Substitutions in a minibinder against a PemK/MazF family toxin

The target is a type II toxin-antitoxin system PemK/MazF family toxin from Limosilactobacillus fermentum.

Target sequence: MRNTNVKPGELYLFEFWYQNNKRREPYGKIRPVLIMEVKKDKLLLAQVTSQYDKKSDYIKLQYSPIKDWEEAQLLKPSWIDMGQNSLRFVNRHEANLKKIGSLTPEDILRAVNYWHHHKEWQQKFIKEHPQPKEPTRNKQKEGPKHGR

Starting binder sequence: MEEEISKSFLSLLETVFKWYEEKAKKKEKVFISSKYLKSIFNFFLSLADKKEKIDKDLKKELEKAMKAYKQNPEGFLPFLKTMRKVLKILEENF

The predicted pose of the binder on its target:
Amino acid sequence: MRNTNVKPGELYLFEFWYQNNKRREPYGKIRPVLIMEVKKDKLLLAQVTSQYDKKSDYIKLQYSPIKDWEEAQLLKPSWIDMGQNSLRFVNRHEANLKKIGSLTPEDILRAVNYWHHHKEWQQKFIKEHPQPKEPTRNKQKEGPKHGR
Amino acid sequence: MEEEISKSFLSLLETVFKWYEEKAKKKEKVFISSKYLKSIFNFFLSLADKKEKIDKDLKKELEKAMKAYKQNPEGFLPFLKTMRKVLKILEENF
């Protein structure tokens, strides 16, 4: 059984399995992940990325920075996606994991803070930055009927 | 699902509390930001209220320990001990 020594707070390279779609990624994608929880048959993972700058200000509010990325043995500044819909359960026995390192305690605490608050922050952002609605047609007409 | 994922953070917090305890035993200067203390405290209270397993005396003990730590860094180890006590009770009741 692979990955029997996986522990919460550790970072791993995680390989996504890709079967028949050779046009896009015949070998699958390898991404860093944070181990959130180890269950008997499942792991809860959060994705780690260095691609932060191109995300919207709204989405950035769920991305927890890893300040001590060198101590965690990451190759460059990285962030953890702590969004409610971004955490993933995977089958523990089918996961192909290679250990990278471990988060420092402060980076773990920061991630907890982002998980706990990101929805509140995002709701506040929406109120303070209302998005203009894009009209489909300003001249869509059906003559008003009145009166009579 | 939000509650299930929130329970997963107990495993992460256990790792953190063990690290801080080890550093404090070695007399290293470590601190938890007051911002994170408040978030962790509110998180524990939310879980405790749902489980009815953290009695009023333990909640008051945790509040007292957090206040003492905020006033004096020497309160850090007693605060960690109280936090781990609460964490253990929560883990046993999930």

All structures and binding outcomes here are computed predictions, with no measurements behind them.

1. The first variant changes Y to N at position 36, in the binder's second helix. Y36 lies against target L109, R110 and N113 and hydrogen-bonds to R110. Modeling suggests that the binder gains affinity, and this variant becomes the baseline, the best design so far. N36 keeps the L109 contact and hydrogen-bonds to target E106 and its backbone. Binder Y20 and S33 also form hydrogen bonds to E106, while Y20 leaves L109. The short amide probably lets these polar groups gather around the glutamate.

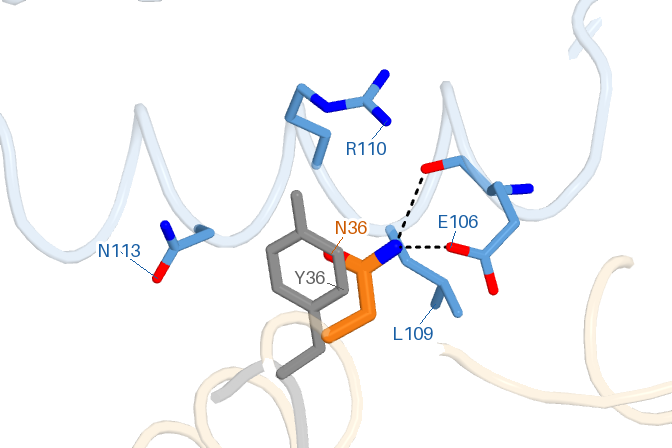
Y to N at binder position 36 is shown with target E106, L109, R110 and N113, with the old side chain in gray, the new one in orange and target residues in blue. Dashes in these pictures mark polar contacts in a single prediction; the text follows the consensus of the predictions, so the two can differ.

2. The next substitution is I to G at position 40, where the second helix meets target L109. Compared with the baseline, it produces looser predicted binding and is set aside. G40 makes no lasting target contact, and binder I5 loses target L87. Glycine removes a hydrophobic partner for L109 and tends to destabilize helices, either of which could explain the loss.

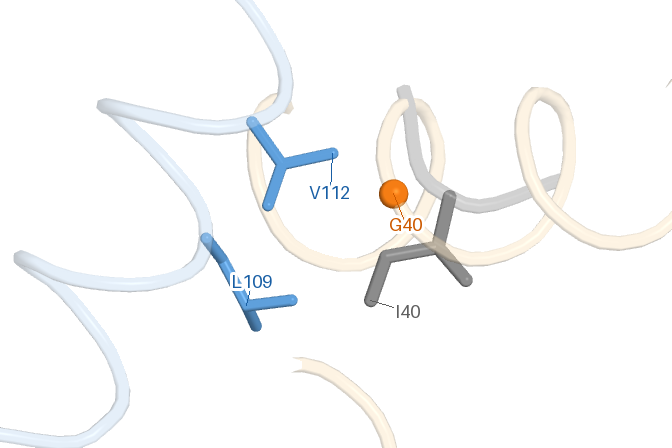
I to G at binder position 40 is shown with target L109 and V112.

3. This variant combines S to K at position 8 with I to F at position 40. S8, in the first helix, hydrogen-bonds to target E37, and I40 touches target L109. When both are introduced, predicted binding is greatly weakened, so the baseline stands. K8 lies against target L44 and F89 instead of E37, and F40 reaches L109 and V112. Binder S11 and T15 pick up target P8, but binder E2 and E4 lose their salt bridges to target K119 and K39. The larger side chains may displace the first helix, though neither can be blamed alone.

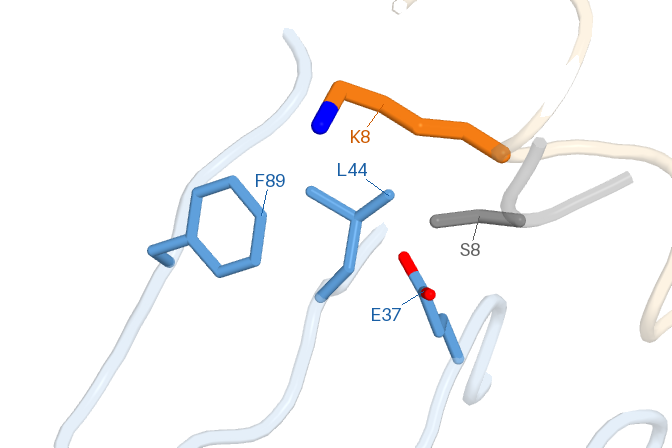
S to K at binder position 8 is shown with target E37, L44 and F89.

4. Further along the second helix, F becomes H at position 43 and S becomes T at position 46. F43 rests on target V112 and H116, while S46 only grazes H116. Predicted affinity moves downward, and the pair is dropped. H43 hydrogen-bonds to H116 but gives up V112, and T46 has no stable contact. The new hydrogen bond may be poor compensation for lost nonpolar packing.

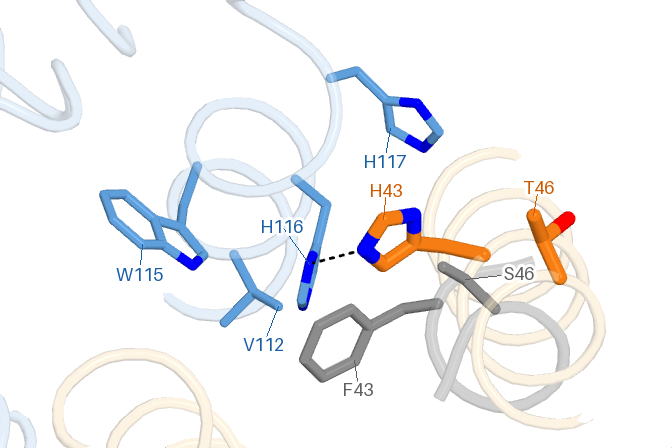
F to H at binder position 43 and S to T at position 46 are shown with target V112, W115, H116 and H117.

5. Here L becomes T at position 13, in the first helix, and F becomes Y at position 43. Both original residues touch target V112, and F43 also touches H116. Modeling suggests a large loss of affinity, and the baseline is kept. The complex cannot be placed reliably, so no new contacts can be assigned. Both substitutions bring a hydroxyl toward a nonpolar patch, a plausible but unconfirmed cause.

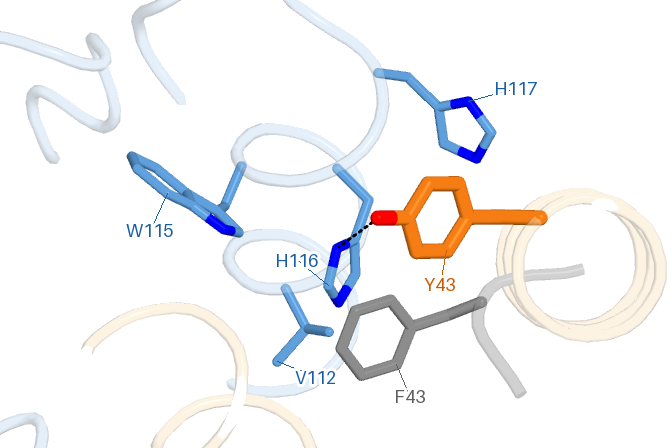
F to Y at binder position 43 is shown with target V112, W115, H116 and H117.

6. This variant has S to R at position 11, in the first helix, and K to E at position 35, in the second. S11 only brushes target E37, and K35 has no regular partner on the target. The pair produces tighter predicted binding and becomes the baseline. R11 forms a salt bridge with E37, while E35 remains out of contact. The bridge is the likelier explanation, although a contribution from E35 cannot be excluded.

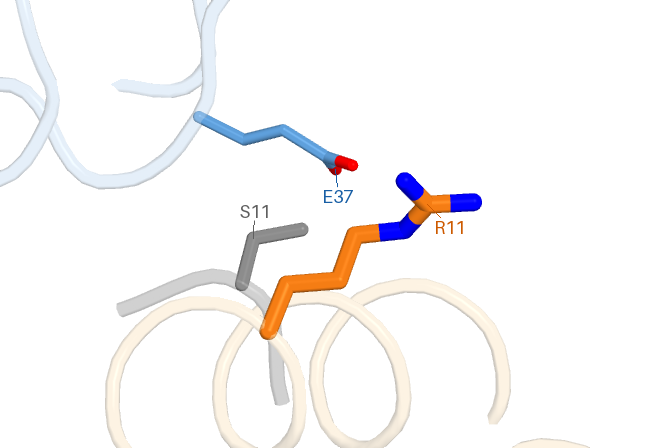
S to R at binder position 11 is shown with target E37.

7. The substitutions are I to Y at position 32, in the loop between the first two helices, and I to V at position 40. Both isoleucines sit against target L109. With these changes, predicted binding is weakened, and neither is retained. Y32 scarcely reaches target E106, and V40 only skims L109 and V112. Binder L37 moves onto L109, but S33 and N36 each give up hydrogen bonding to part of E106. Poorer packing around L109 may disturb the neighboring polar network.

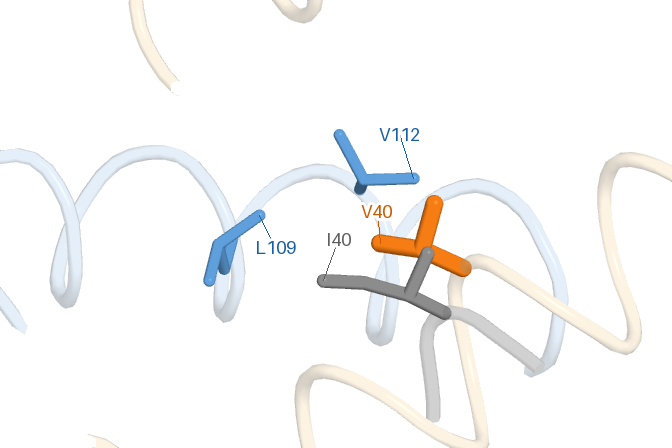
I to V at binder position 40 is shown with target L109 and V112.

8. In the first helix, F becomes M at position 9 and L becomes I at position 12. F9 contacts target M36, M82, V112 and W115, and L12 contacts target P8 and I108. Predicted affinity moves upward, making this the new baseline. M9 keeps the same partners, and I12 adds M36. Elsewhere, binder R11 comes near the like charge of target K39, and binder E2 slips off W115. Flexible methionine and branched isoleucine may fit this hydrophobic surface better, but their effects are not separated.

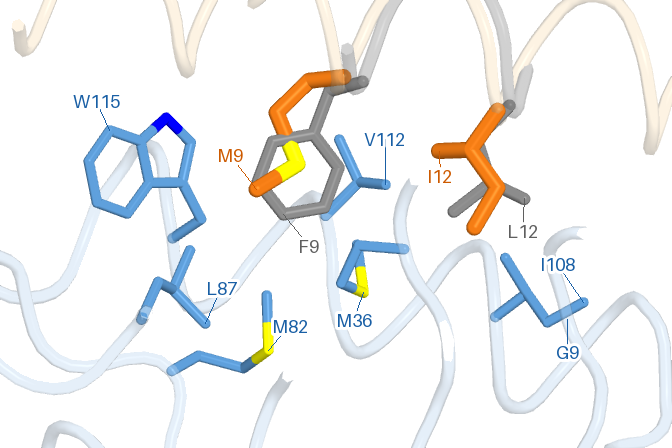
F to M at binder position 9 and L to I at position 12 are shown with target G9, M36, M82, L87, I108, V112 and W115.

9. Also in the first helix, K becomes E at position 7 and W becomes T at position 19. K7 has no persistent target contact, whereas W19 covers target P105. Modeling suggests that the binder loses affinity, so the baseline is unchanged. E7 makes no lasting contact either, and T19 hardly reaches P105. Binder M9 loses target M82, though new contacts include a salt bridge from binder E4 to target K42. Aromatic rings pack well on proline, and threonine is probably too small to replace one.

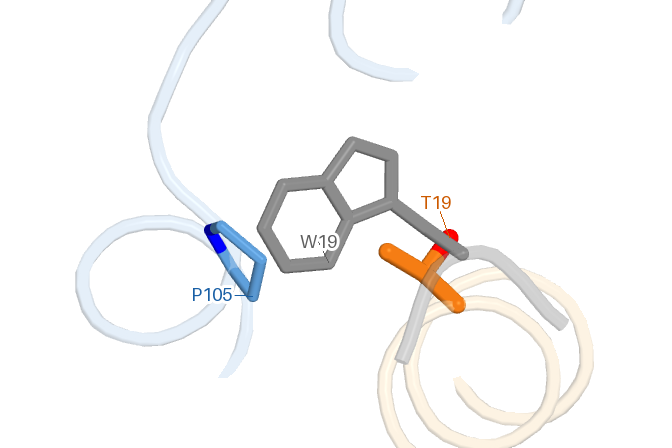
W to T at binder position 19 is shown with target P105.

10. This variant pairs N to K at position 36 with I to A at position 40. N36 hydrogen-bonds to target E106, and both residues touch target L109. The result is much looser predicted binding, and the variant is discarded. K36 forms a salt bridge with E106 but sits near positively charged target R110, while A40 makes only glancing contact with L109 and N113. Binder I32 loses L109, and S33 loses its hydrogen bonds to E106. The salt bridge apparently cannot offset these combined costs.

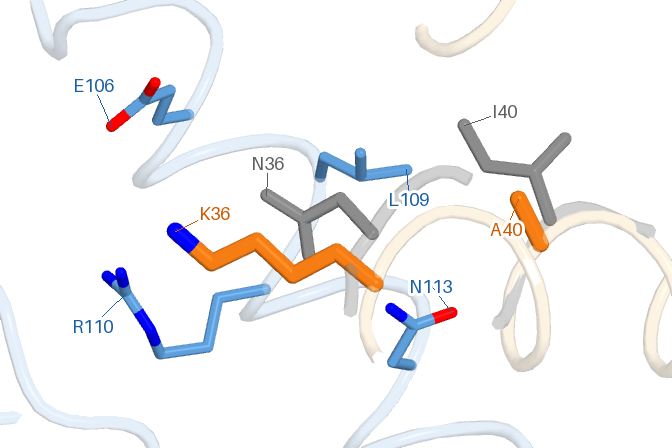
N to K at binder position 36 and I to A at position 40 are shown with target E106, L109, R110 and N113.

11. Next, V becomes Y at position 16 and N becomes D at position 36. V16, in the first helix, sits among target P105, I108 and L109, and N36 hydrogen-bonds to target E106. Predicted binding is sharply weakened, and the baseline holds. Y16 keeps the valine's partners, but binder I12 loses target P8 and I108, suggesting crowding. D36 forms a salt bridge with target R110 yet lies near the like charge of E106. With E106 and R110 side by side, either charge at position 36 may meet repulsion, although neither is tested alone.

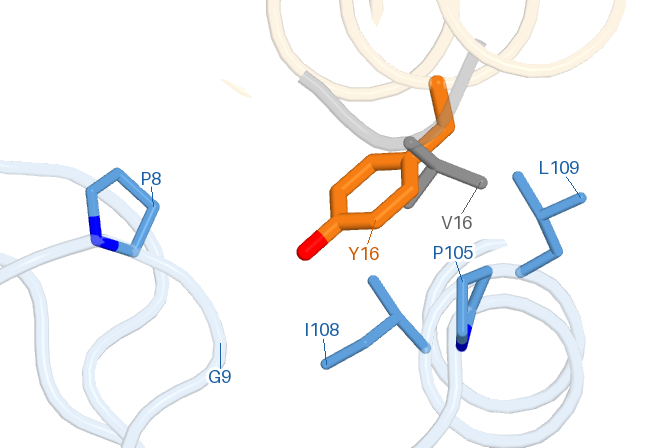
V to Y at binder position 16 is shown with target P8, G9, P105, I108 and L109.

12. The substitutions are R to D at position 11 and I to F at position 40. R11 forms a salt bridge with target E37, near K39, and I40 touches target L109. Predicted affinity falls steeply, and both are rejected. D11 places a negative charge beside E37, and binder S8 loses its hydrogen bond there. F40 spreads over target L109, V112 and N113, while binder Y20 loses its hydrogen bond to target E106. Repulsion is a likely factor, and the bulk of F40, shared with variant 3, may be another.

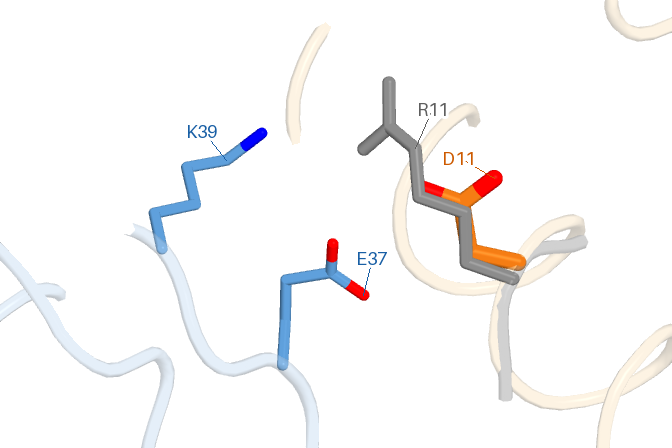
R to D at binder position 11 is shown with target E37 and K39.

13. Near the start of the first helix, E becomes L at position 2. E2 forms a salt bridge with target K119. Modeling suggests that the binder retains about the same affinity, and the baseline stays. L2 lies against target W115 instead, so a hydrophobic contact seems to serve about as well as this peripheral salt bridge.

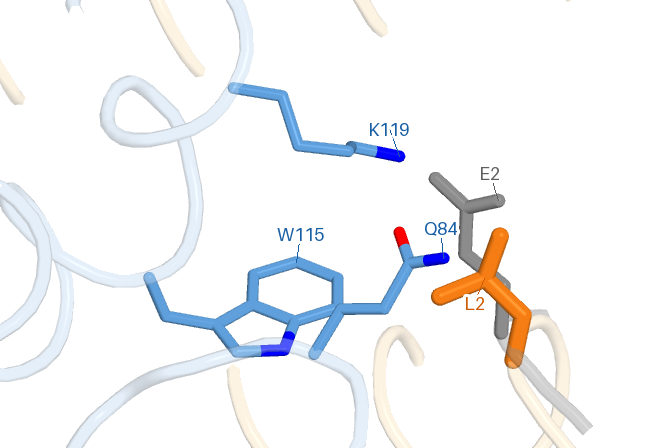
E to L at binder position 2 is shown with target Q84, W115 and K119.

14. This variant has S to Y at position 46 and D to E at position 57. S46 is just within reach of target H116, and D57, in the third helix, has no consistent target contact. Predicted binding is roughly equivalent to that of the baseline, which is kept. Y46 rests on H116, and E57 stays clear of the target. Extra packing at this edge appears to add little.

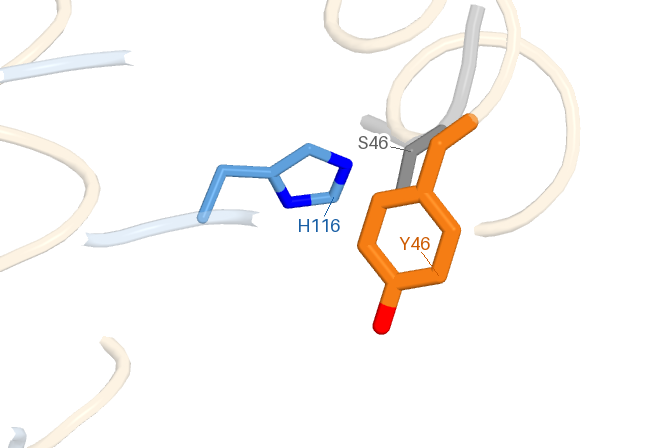
S to Y at binder position 46 is shown with target H116.

15. Here S becomes K at position 8 and I becomes W at position 12. S8 hydrogen-bonds to target E37, and I12 contacts target P8, M36 and I108. Predicted binding is greatly weakened, and the pair is not adopted. K8 forms a salt bridge with E37, close to positively charged target K39, while binder R11 loses its own bridge. W12 adds target L34 and V112 and hydrogen-bonds to the M36 backbone, but binder M9 loses target M82 and binder E4 loses target F89. Bulkier residues may unsettle this helix, as in variant 3, despite their new contacts.

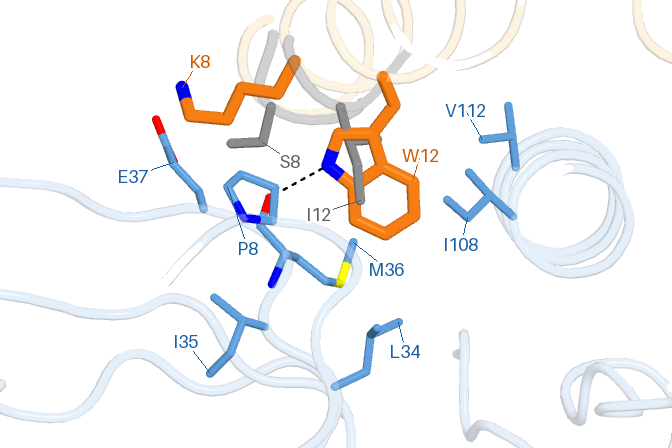
I to W at binder position 12 and S to K at position 8 are shown with target P8, L34, I35, M36, E37, I108 and V112.

The best design is variant 8, which carries M9, R11, I12, E35 and N36. Its interface is modeled with confidence, and it is predicted to bind far better than the starting binder.

Final binder sequence: MEEEISKSMLRILETVFKWYEEKAKKKEKVFISSENLKSIFNFFLSLADKKEKIDKDLKKELEKAMKAYKQNPEGFLPFLKTMRKVLKILEENF

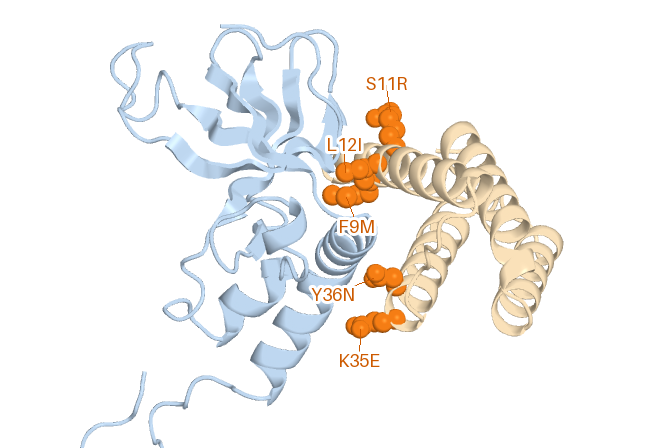
The whole final complex is shown with the target in pale blue, the binder in pale orange and the side chains that differ from the start as orange spheres.

For this target, the predictions favor a closely fitted hydrophobic face. Binder M9, I12, L13 and V16 supply medium-sized nonpolar side chains to the surface formed by target M36, I108, L109 and V112. Binder I32 and I40 cover target L109, while aromatic W19 covers target P105 and F43 lies on V112 and H116. Around this face, the predictions favor a neutral amide at position 36, joining binder Y20 and S33 in hydrogen bonds to target E106, and a small S8 with a positive R11 beside target E37. Positions 2 and 46 appear more tolerant.

The predictions disfavor glycine at position 40. With less certainty, because the substitutions come in pairs, they also disfavor other size changes there, large aromatics at 12 and 16, tyrosine at 32, lysine at 8, a negative charge at 11, either charge at 36, a small residue at 19 and more polar residues at 13 and 43. A new contact seems to help only when the surrounding fit is preserved.